# A nanobody against a Pseudomonas phage tail fiber protein

The target is a phage tail fiber protein from Pseudomonas: MSKLTNYAETALTNHILGKAAYTMPTTVYLALFTADPTDNGTLTAEVPASRGYARQAITSTMSTSSGGSTSQNAADINFGPCVTTSWGTVTHIGIVDSATIGAGNLLFYGPVTASKAVAVGDSLRFAPNNLTVSID

The starting nanobody, numbered sequentially along its chain: EVQLVESGGGLVQAGGSLRLSCAASGFTFSIEDMTWYRQAPGKEREWVAAIDSDGRTAYADSVKGRFTISRDNSKNTVYLQMNSLKPEDTAVYYCNVDEELESGYFATYWGQGTQVTVSS

Computed backbone of the complex, before any changes:
Amino acid sequence: MSKLTNYAETALTNHILGKAAYTMPTTVYLALFTADPTDNGTLTAEVPASRGYARQAITSTMSTSSGGSTSQNAADINFGPCVTTSWGTVTHIGIVDSATIGAGNLLFYGPVTASKAVAVGDSLRFAPNNLTVSID
Amino acid sequence: EVQLVESGGGLVQAGGSLRLSCAASGFTFSIEDMTWYRQAPGKEREWVAAIDSDGRTAYADSVKGRFTISRDNSKNTVYLQMNSLKPEDTAVYYCNVDEELESGYFATYWGQGTQVTVSS
């Protein structure tokens, strides 16, 4: 996952060029999407909150990037189980700066390696090193 | 304008009961899934119970057998009956709806929450 949203690109560009400081989020969260959120950071395709879905905090799980390298999850990231109604097919993921579904700024986004239909009773797991984050 | 207003929270002793209500407006209540979440101090908001438009229910393992979610479509209200309360159930309880904008796309709404405190 290496795409930044317009929000994140603007914030980082201004920070690097000395125009405005970007404040580091205390905690960031992995979110699941059934369609491409795009660089506009659209949240309406996120899995609905009512179906056993919650964003998962990843700040303590992700490795520190050094030397321009990637960051990966060092532990499981677990979603679910799905309840009441299917989540649909998860095609994209993103990193958001709020735990509250429907709120926050999308920072990173990208397609999953293989889309996953999540039916009632299913869970979705990112095993260690399955979530990779980089800026290229 | 979607509005969700929770009520019925309060202080109760362990083993006691409370009934939460969530009054909903600004969307077609009868076709949407309704959900209760809770957030304890220092913890992430967690899913508690859900009820779909057909009345099918699901519960988190931690509350199964103690909590009952129900809905009254004539009053646009969802309820959470909480029995055999434990200190671990202390949290702010939030009502939630995901309004379907089109197939596979949702807008997510939350109420402001109601505090539940269970004393040991």

Every structure and outcome here is a computed prediction, not a laboratory measurement.

## The loops facing target T85 and T44

Under D33→L in the binder's CDR1 and T108→S in its CDR3, the interface is predicted to weaken. D33 hydrogen-bonds to target T85, and T108 rests against target I101 and G102. The mutant has no reliable modelled placement. Leucine cannot make the hydrogen bond, a plausible cost, though the two swaps are not separated.

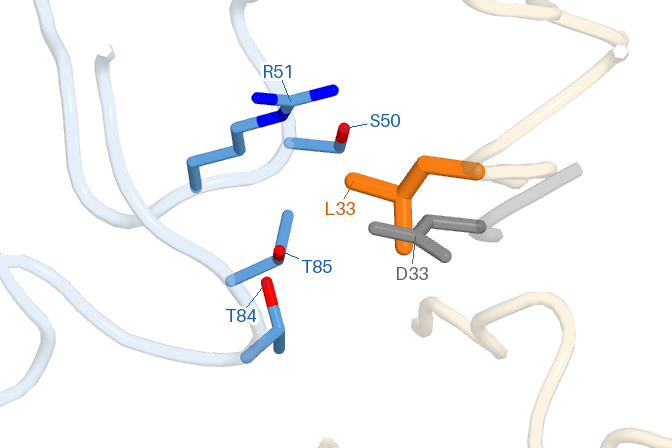
D33→L near target S50, R51, T84 and T85, with the old side chain gray, the new one orange and target residues blue. Here and below, any dashes link polar atoms that lie close in one sampled model; some don't hold up in repeat predictions, and the text doesn't count them.

Given Y105→R and T108→S, both in CDR3, the binder is expected to bind better. Y105 lies against target A35, T44 and A45. Arginine gives up A35 but adds a hydrogen bond to T44, while S108 retains only I101. A long side chain with a polar tip may suit this partly polar patch, although the gain belongs to the pair. This mutant becomes the current lead.

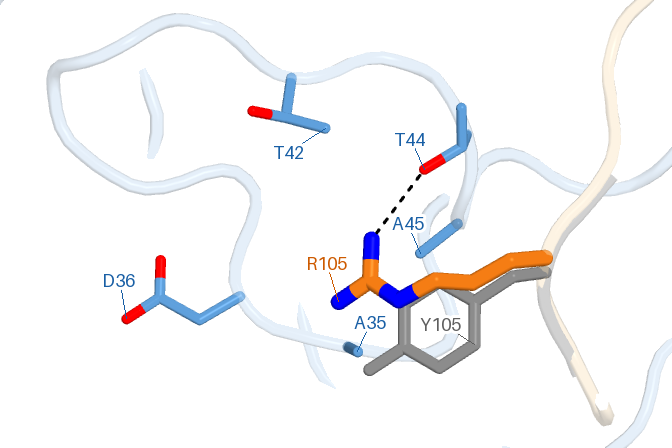
Y105→R beside target A35, D36, T42, T44 and A45.

D52→S in CDR2 with R105→Y probably leaves the binder holding less tightly. Position 52 stays at the fringe, near target T84. Tyrosine regains target A35 but loses the hydrogen bond to T44, and new bonds from binder D33 and R56 to the target's T84–T85 stretch do not compensate. This is consistent with a preference for arginine at 105, which the lead keeps.

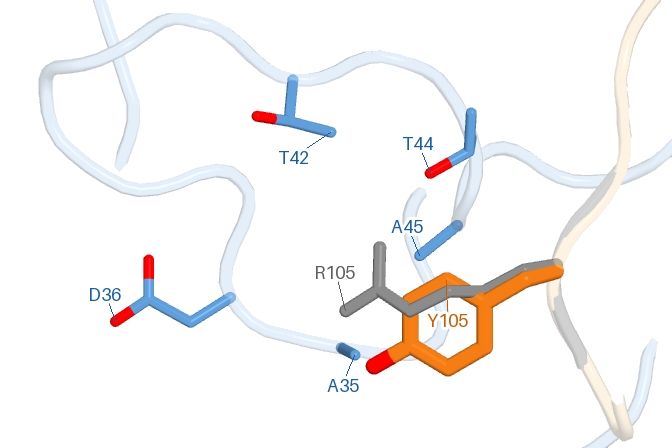
R105→Y beside target A35, D36, T42, T44 and A45.

## The surface around target P48 and V83

The modelled complex suggests that D98→H in CDR3 greatly loosens binding relative to the current lead. D98 sits against target P48 and A49 and hydrogen-bonds to the backbone of A49 and S50. With histidine, no dependable pose emerges. A small carboxylate is well suited to accepting backbone hydrogen bonds, and in these surroundings the ring apparently cannot replace it.

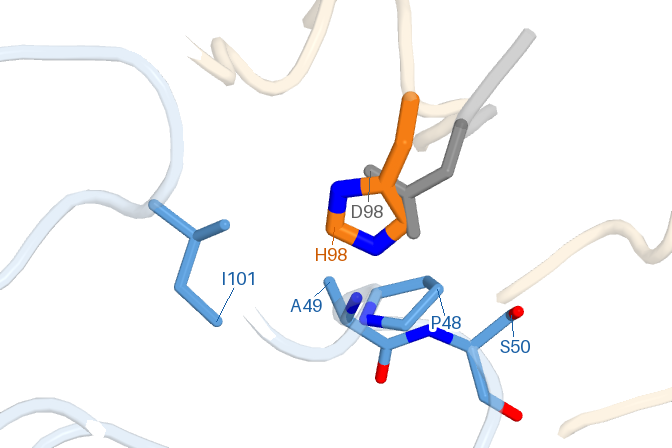
D98→H, overlaid on the earlier design's pose, with target P48, A49, S50 and I101.

The predicted verdict on A58→Y in CDR2, with G104→M and F106→H in CDR3, is essentially unchanged binding. Position 58 trades target V83 for T84, and M104 only grazes the target, as glycine does. H106 preserves both phenylalanine's contact with target P48 and its backbone hydrogen bond to target T44, suggesting that another flat ring can serve here. None of these swaps is kept.

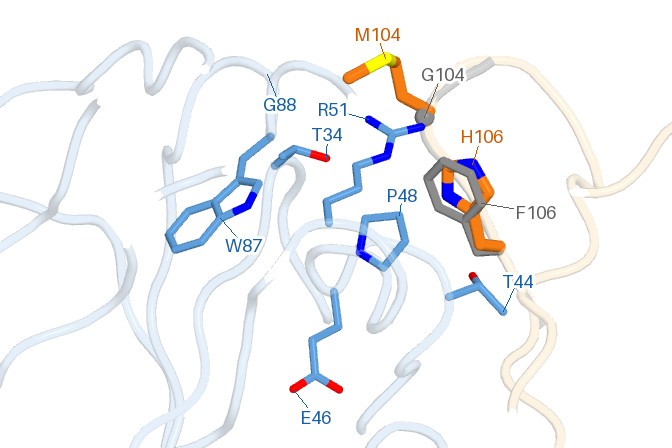
F106→H and G104→M with target T34, T44, E46, P48, R51, W87 and G88.

The computed outcome of D33→Y with F106→R is a large loss. In the current lead D33 is only peripheral, whereas F106 engages target T44 and P48. The mutant cannot be placed with confidence. Arginine removes the ring from the proline and brings positive charge near target R51, but the bulky Y33 could also be responsible.

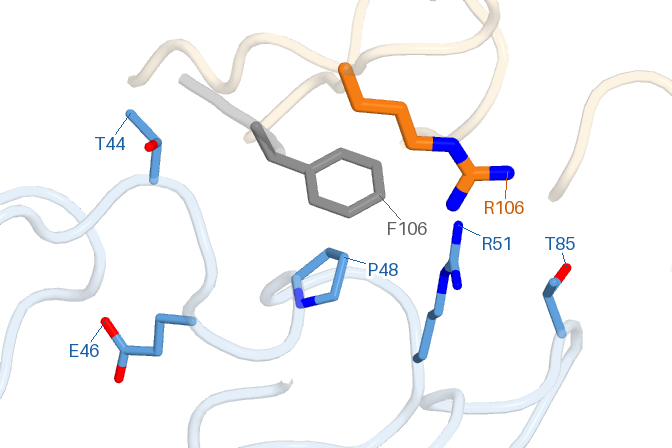
F106→R, overlaid on the earlier design's pose, with target T44, E46, P48, R51 and T85.

Under D98→W and R105→N, the predicted interface becomes far weaker. Both original residues hydrogen-bond to the target, D98 at A49 and S50 and R105 at T44, and no trustworthy complex forms without them. Tryptophan lacks the carboxylate and asparagine lacks arginine's reach, so either may contribute.

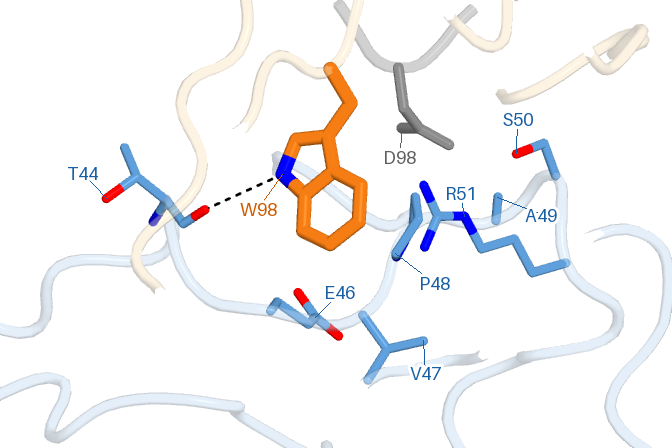
D98→W with target T44, E46, V47, P48, A49, S50 and R51.

With A58→L and S108→N, the binder is expected to bind much worse. A58 touches target V83 and S108 touches target I101, but the mutant's position is unresolved. The tolerated tyrosine at 58 argues against size alone as the cause, and the contacts offer no other explanation.

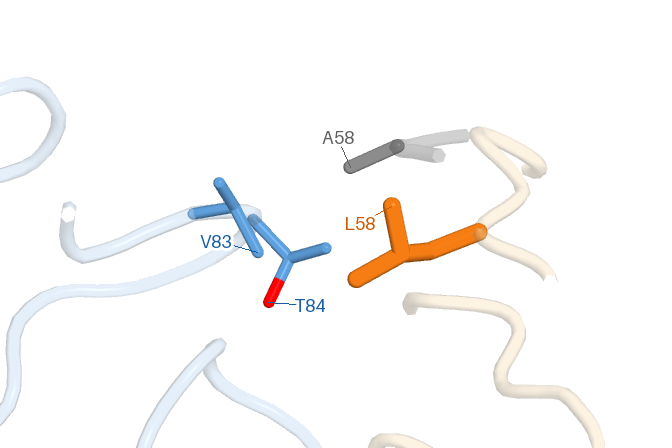
A58→L beside target V83 and T84.

## Binder position 105 and target T44

R105→E alone probably leaves the binder attached far less tightly. Arginine lies along target T44 and A45 and hydrogen-bonds to T44, while the glutamate mutant finds no convincing pose. Target D36 is nearby, so charge repulsion is a reasonable inference, although arginine shows no salt bridge to it.

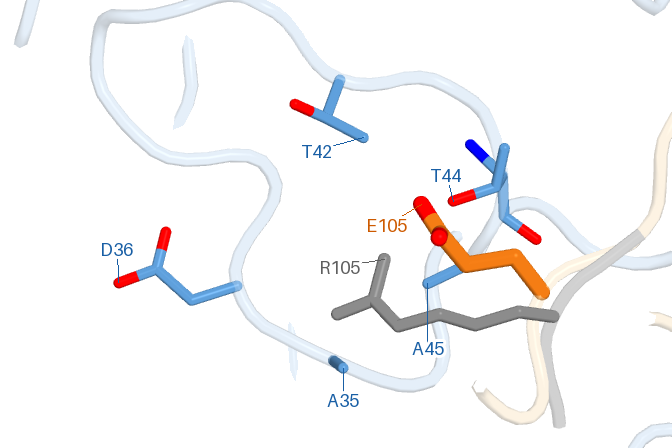
R105→E, overlaid on the earlier design's pose, with target A35, D36, T42, T44 and A45.

Modelling suggests that R105→T also loosens binding sharply. The same contacts with target T44 and A45 give way to an uncertain placement. Threonine is neutral, so repulsion cannot be the whole story. Reach probably matters too, since both arginine and tyrosine extend across this patch. The lead keeps R105.

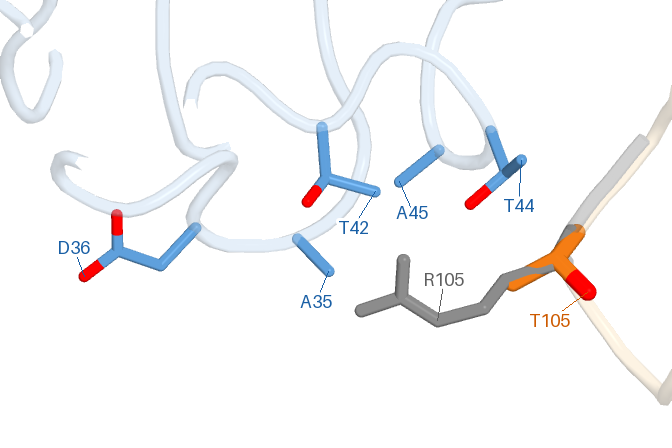
R105→T beside target A35, D36, T42, T44 and A45.

## CDR2 and target T84–T85

For D52→N with S108→N, the prediction is improved binding. D52 only brushes target T84, but N52 settles against it and hydrogen-bonds to its backbone and to target T85. An amide can donate hydrogen bonds as well as accept them, which may explain the fit. N108 keeps the contact with target I101, and binder D33 gains a salt bridge to target R51. The pair becomes the current lead, showing that N108 is acceptable in this company.

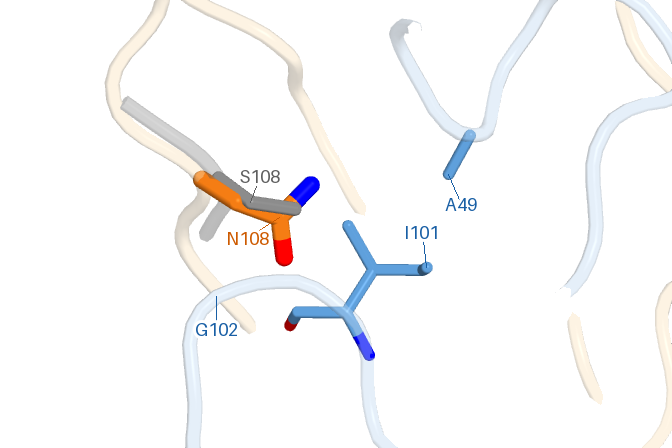
S108→N beside target A49, I101 and G102.

The computed result of N52→V, G104→V and F106→I is a steep loss. N52 bonds to target T84 and T85, G104 is marginal, and F106 covers target P48. With the three branched aliphatic residues, no credible pose remains. Losing the amide, losing the ring or stiffening CDR3 could each matter.

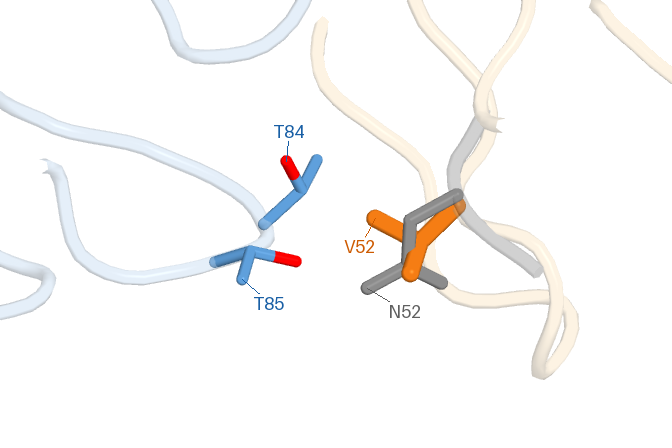
N52→V, overlaid on the earlier design's pose, with target T84 and T85.

## CDR3 along target A49 and T44

Under N96→S, V97→W and D98→H, all in CDR3, the interface is predicted to become much stronger. N96 merely skims target A49, whereas S96 hydrogen-bonds to its backbone. Position 97 makes no consistent target contact before or after. H98 keeps target P48 and a hydrogen bond to S50 but surrenders aspartate's backbone bonds.

Binder Y37, in the framework, now lies against target Y53 and bonds to the backbone of target S50 and Y53, while binder D33 and T35 lose contacts with target S50 and R51. The interface seems to resettle toward the framework. Since D98→H alone fares badly in an earlier lead, its value evidently depends on the surrounding residues. All three swaps are carried forward.

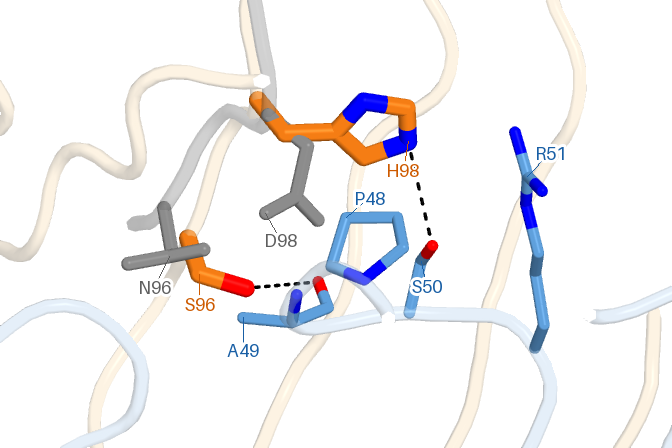
D98→H and N96→S with target P48, A49, S50 and R51.

Given S96→D and R105→P, the binder is expected to bind far worse. S96 hydrogen-bonds to target A49 and R105 to target T44, and the mutant has no settled position. Aspartate would put a charge close to the target backbone, while proline shortens the side chain and constrains the loop. Either could be at fault.

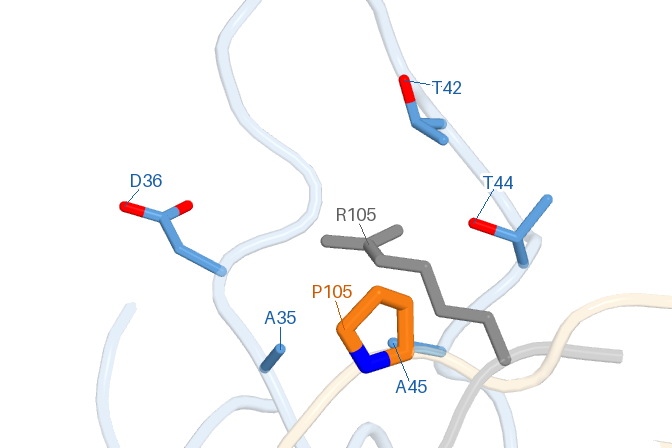
R105→P beside target A35, D36, T42, T44 and A45.

G104→D probably leaves the binder holding more tightly. Like glycine, aspartate only grazes target T34, T44 and A45, and binder Y37 loses its close contact with target Y53. The contacts do not explain the gain, though an effect on loop shape is possible. The swap joins the current lead.

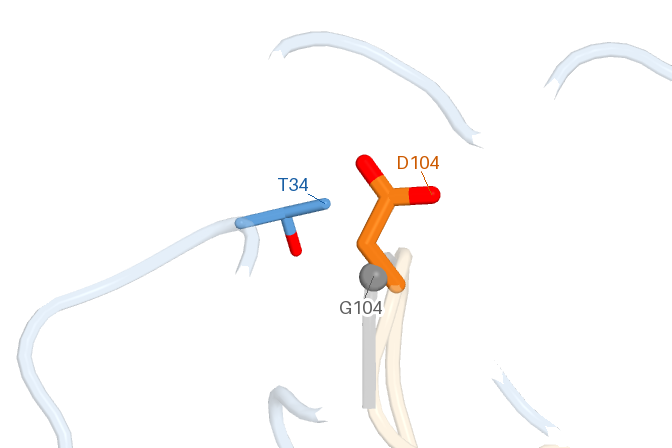
G104→D near target T34.

The model suggests that T35→H in CDR1 with S96→V loosens binding severely. Both original residues now make only slight contact near target A49, yet the mutant lacks a reliable pose. Histidine or branched valine may crowd the space that this target loop occupies.

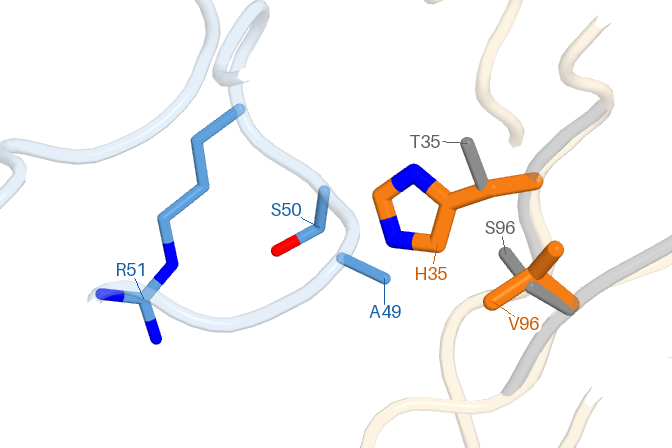
T35→H and S96→V, overlaid on the earlier design's pose, with target A49, S50 and R51.

The predicted verdict on S96→N, H98→D and R105→E is much poorer binding. N96 stays marginal, D98 recovers its bonds to the target's A49 and S50 backbone, and E105 hydrogen-bonds to target T44 while losing A45. Binder T35 regains target S50, and Y37 shifts its backbone bond from target S50 to A49. Y37 also loses target I101, and binder W47 loses target S50. The framework contacts may matter more than the recovered bonds, but glutamate at 105 is already suspect by itself.

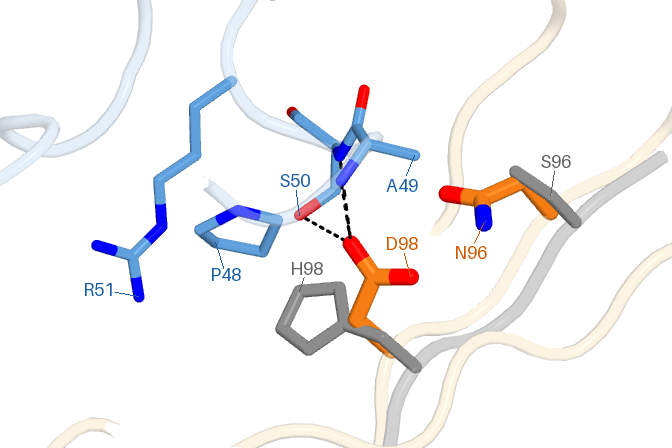
H98→D and S96→N with target P48, A49, S50 and R51.

The computed outcome of N108→D is a large loss. In the current lead, N108 nestles among target A49, I101 and G102 and hydrogen-bonds to the A49 backbone. The aspartate mutant cannot be confidently positioned. Its shape is nearly the same, so the likely costs are a lost hydrogen-bond donor and a charge in a nonpolar niche.

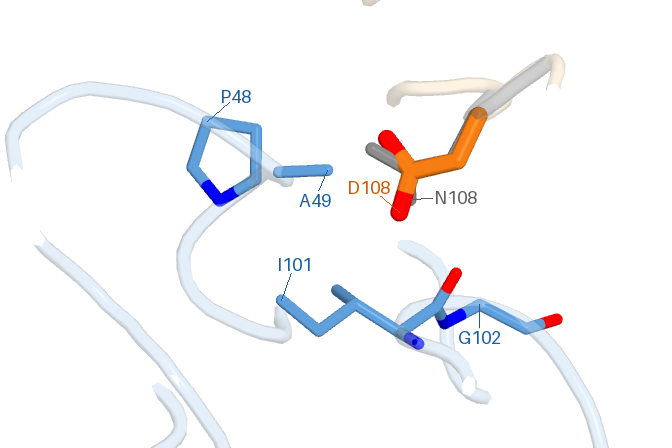
N108→D, overlaid on the earlier design's pose, with target P48, A49, I101 and G102.

## The whole interface

The best design carries D52→N, N96→S, V97→W, D98→H, G104→D, Y105→R and T108→N. Its modelled interface is confident, and it is predicted to bind far better than the starting nanobody.

Its sequence: EVQLVESGGGLVQAGGSLRLSCAASGFTFSIEDMTWYRQAPGKEREWVAAINSDGRTAYADSVKGRFTISRDNSKNTVYLQMNSLKPEDTAVYYCSWHEELESDRFANYWGQGTQVTVSS

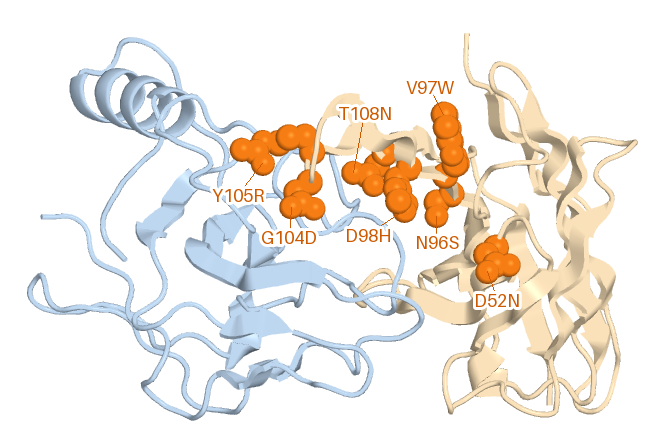
The final complex, with the target pale blue, the binder pale orange and side chains that differ from the start as orange spheres.

The predictions favor a binder that surrounds the target's P48–S50 loop with both CDR3 and framework. Binder aromatics Y37, W47 and W110 together cover target A49, S50, G52, V83, T100 and I101, with Y37 and W110 also bonding to the target backbone. Binder E44 reaches target Q56 and A57, and binder R45 reaches target T100. These framework positions are never varied, so their importance is inferred from contacts alone.

In CDR3, the predictions favor long, positive arginine at 105 over target T44 and A45, a flat ring at 106 against target P48, and a neutral amide at 108 beside target A49. Histidine at 98 is favored in a package with S96 and W97. Aspartate at 104 helps for unclear reasons, and CDR2's N52 arrives as part of a favorable pair, though it is not among the final design's main contacts.

The clearest things to avoid are glutamate or threonine at 105 and aspartate at 108. Bulkier residues at 33 and 35, and non-aromatic ones at 106, also fare poorly in the predictions, but are tested only alongside other swaps.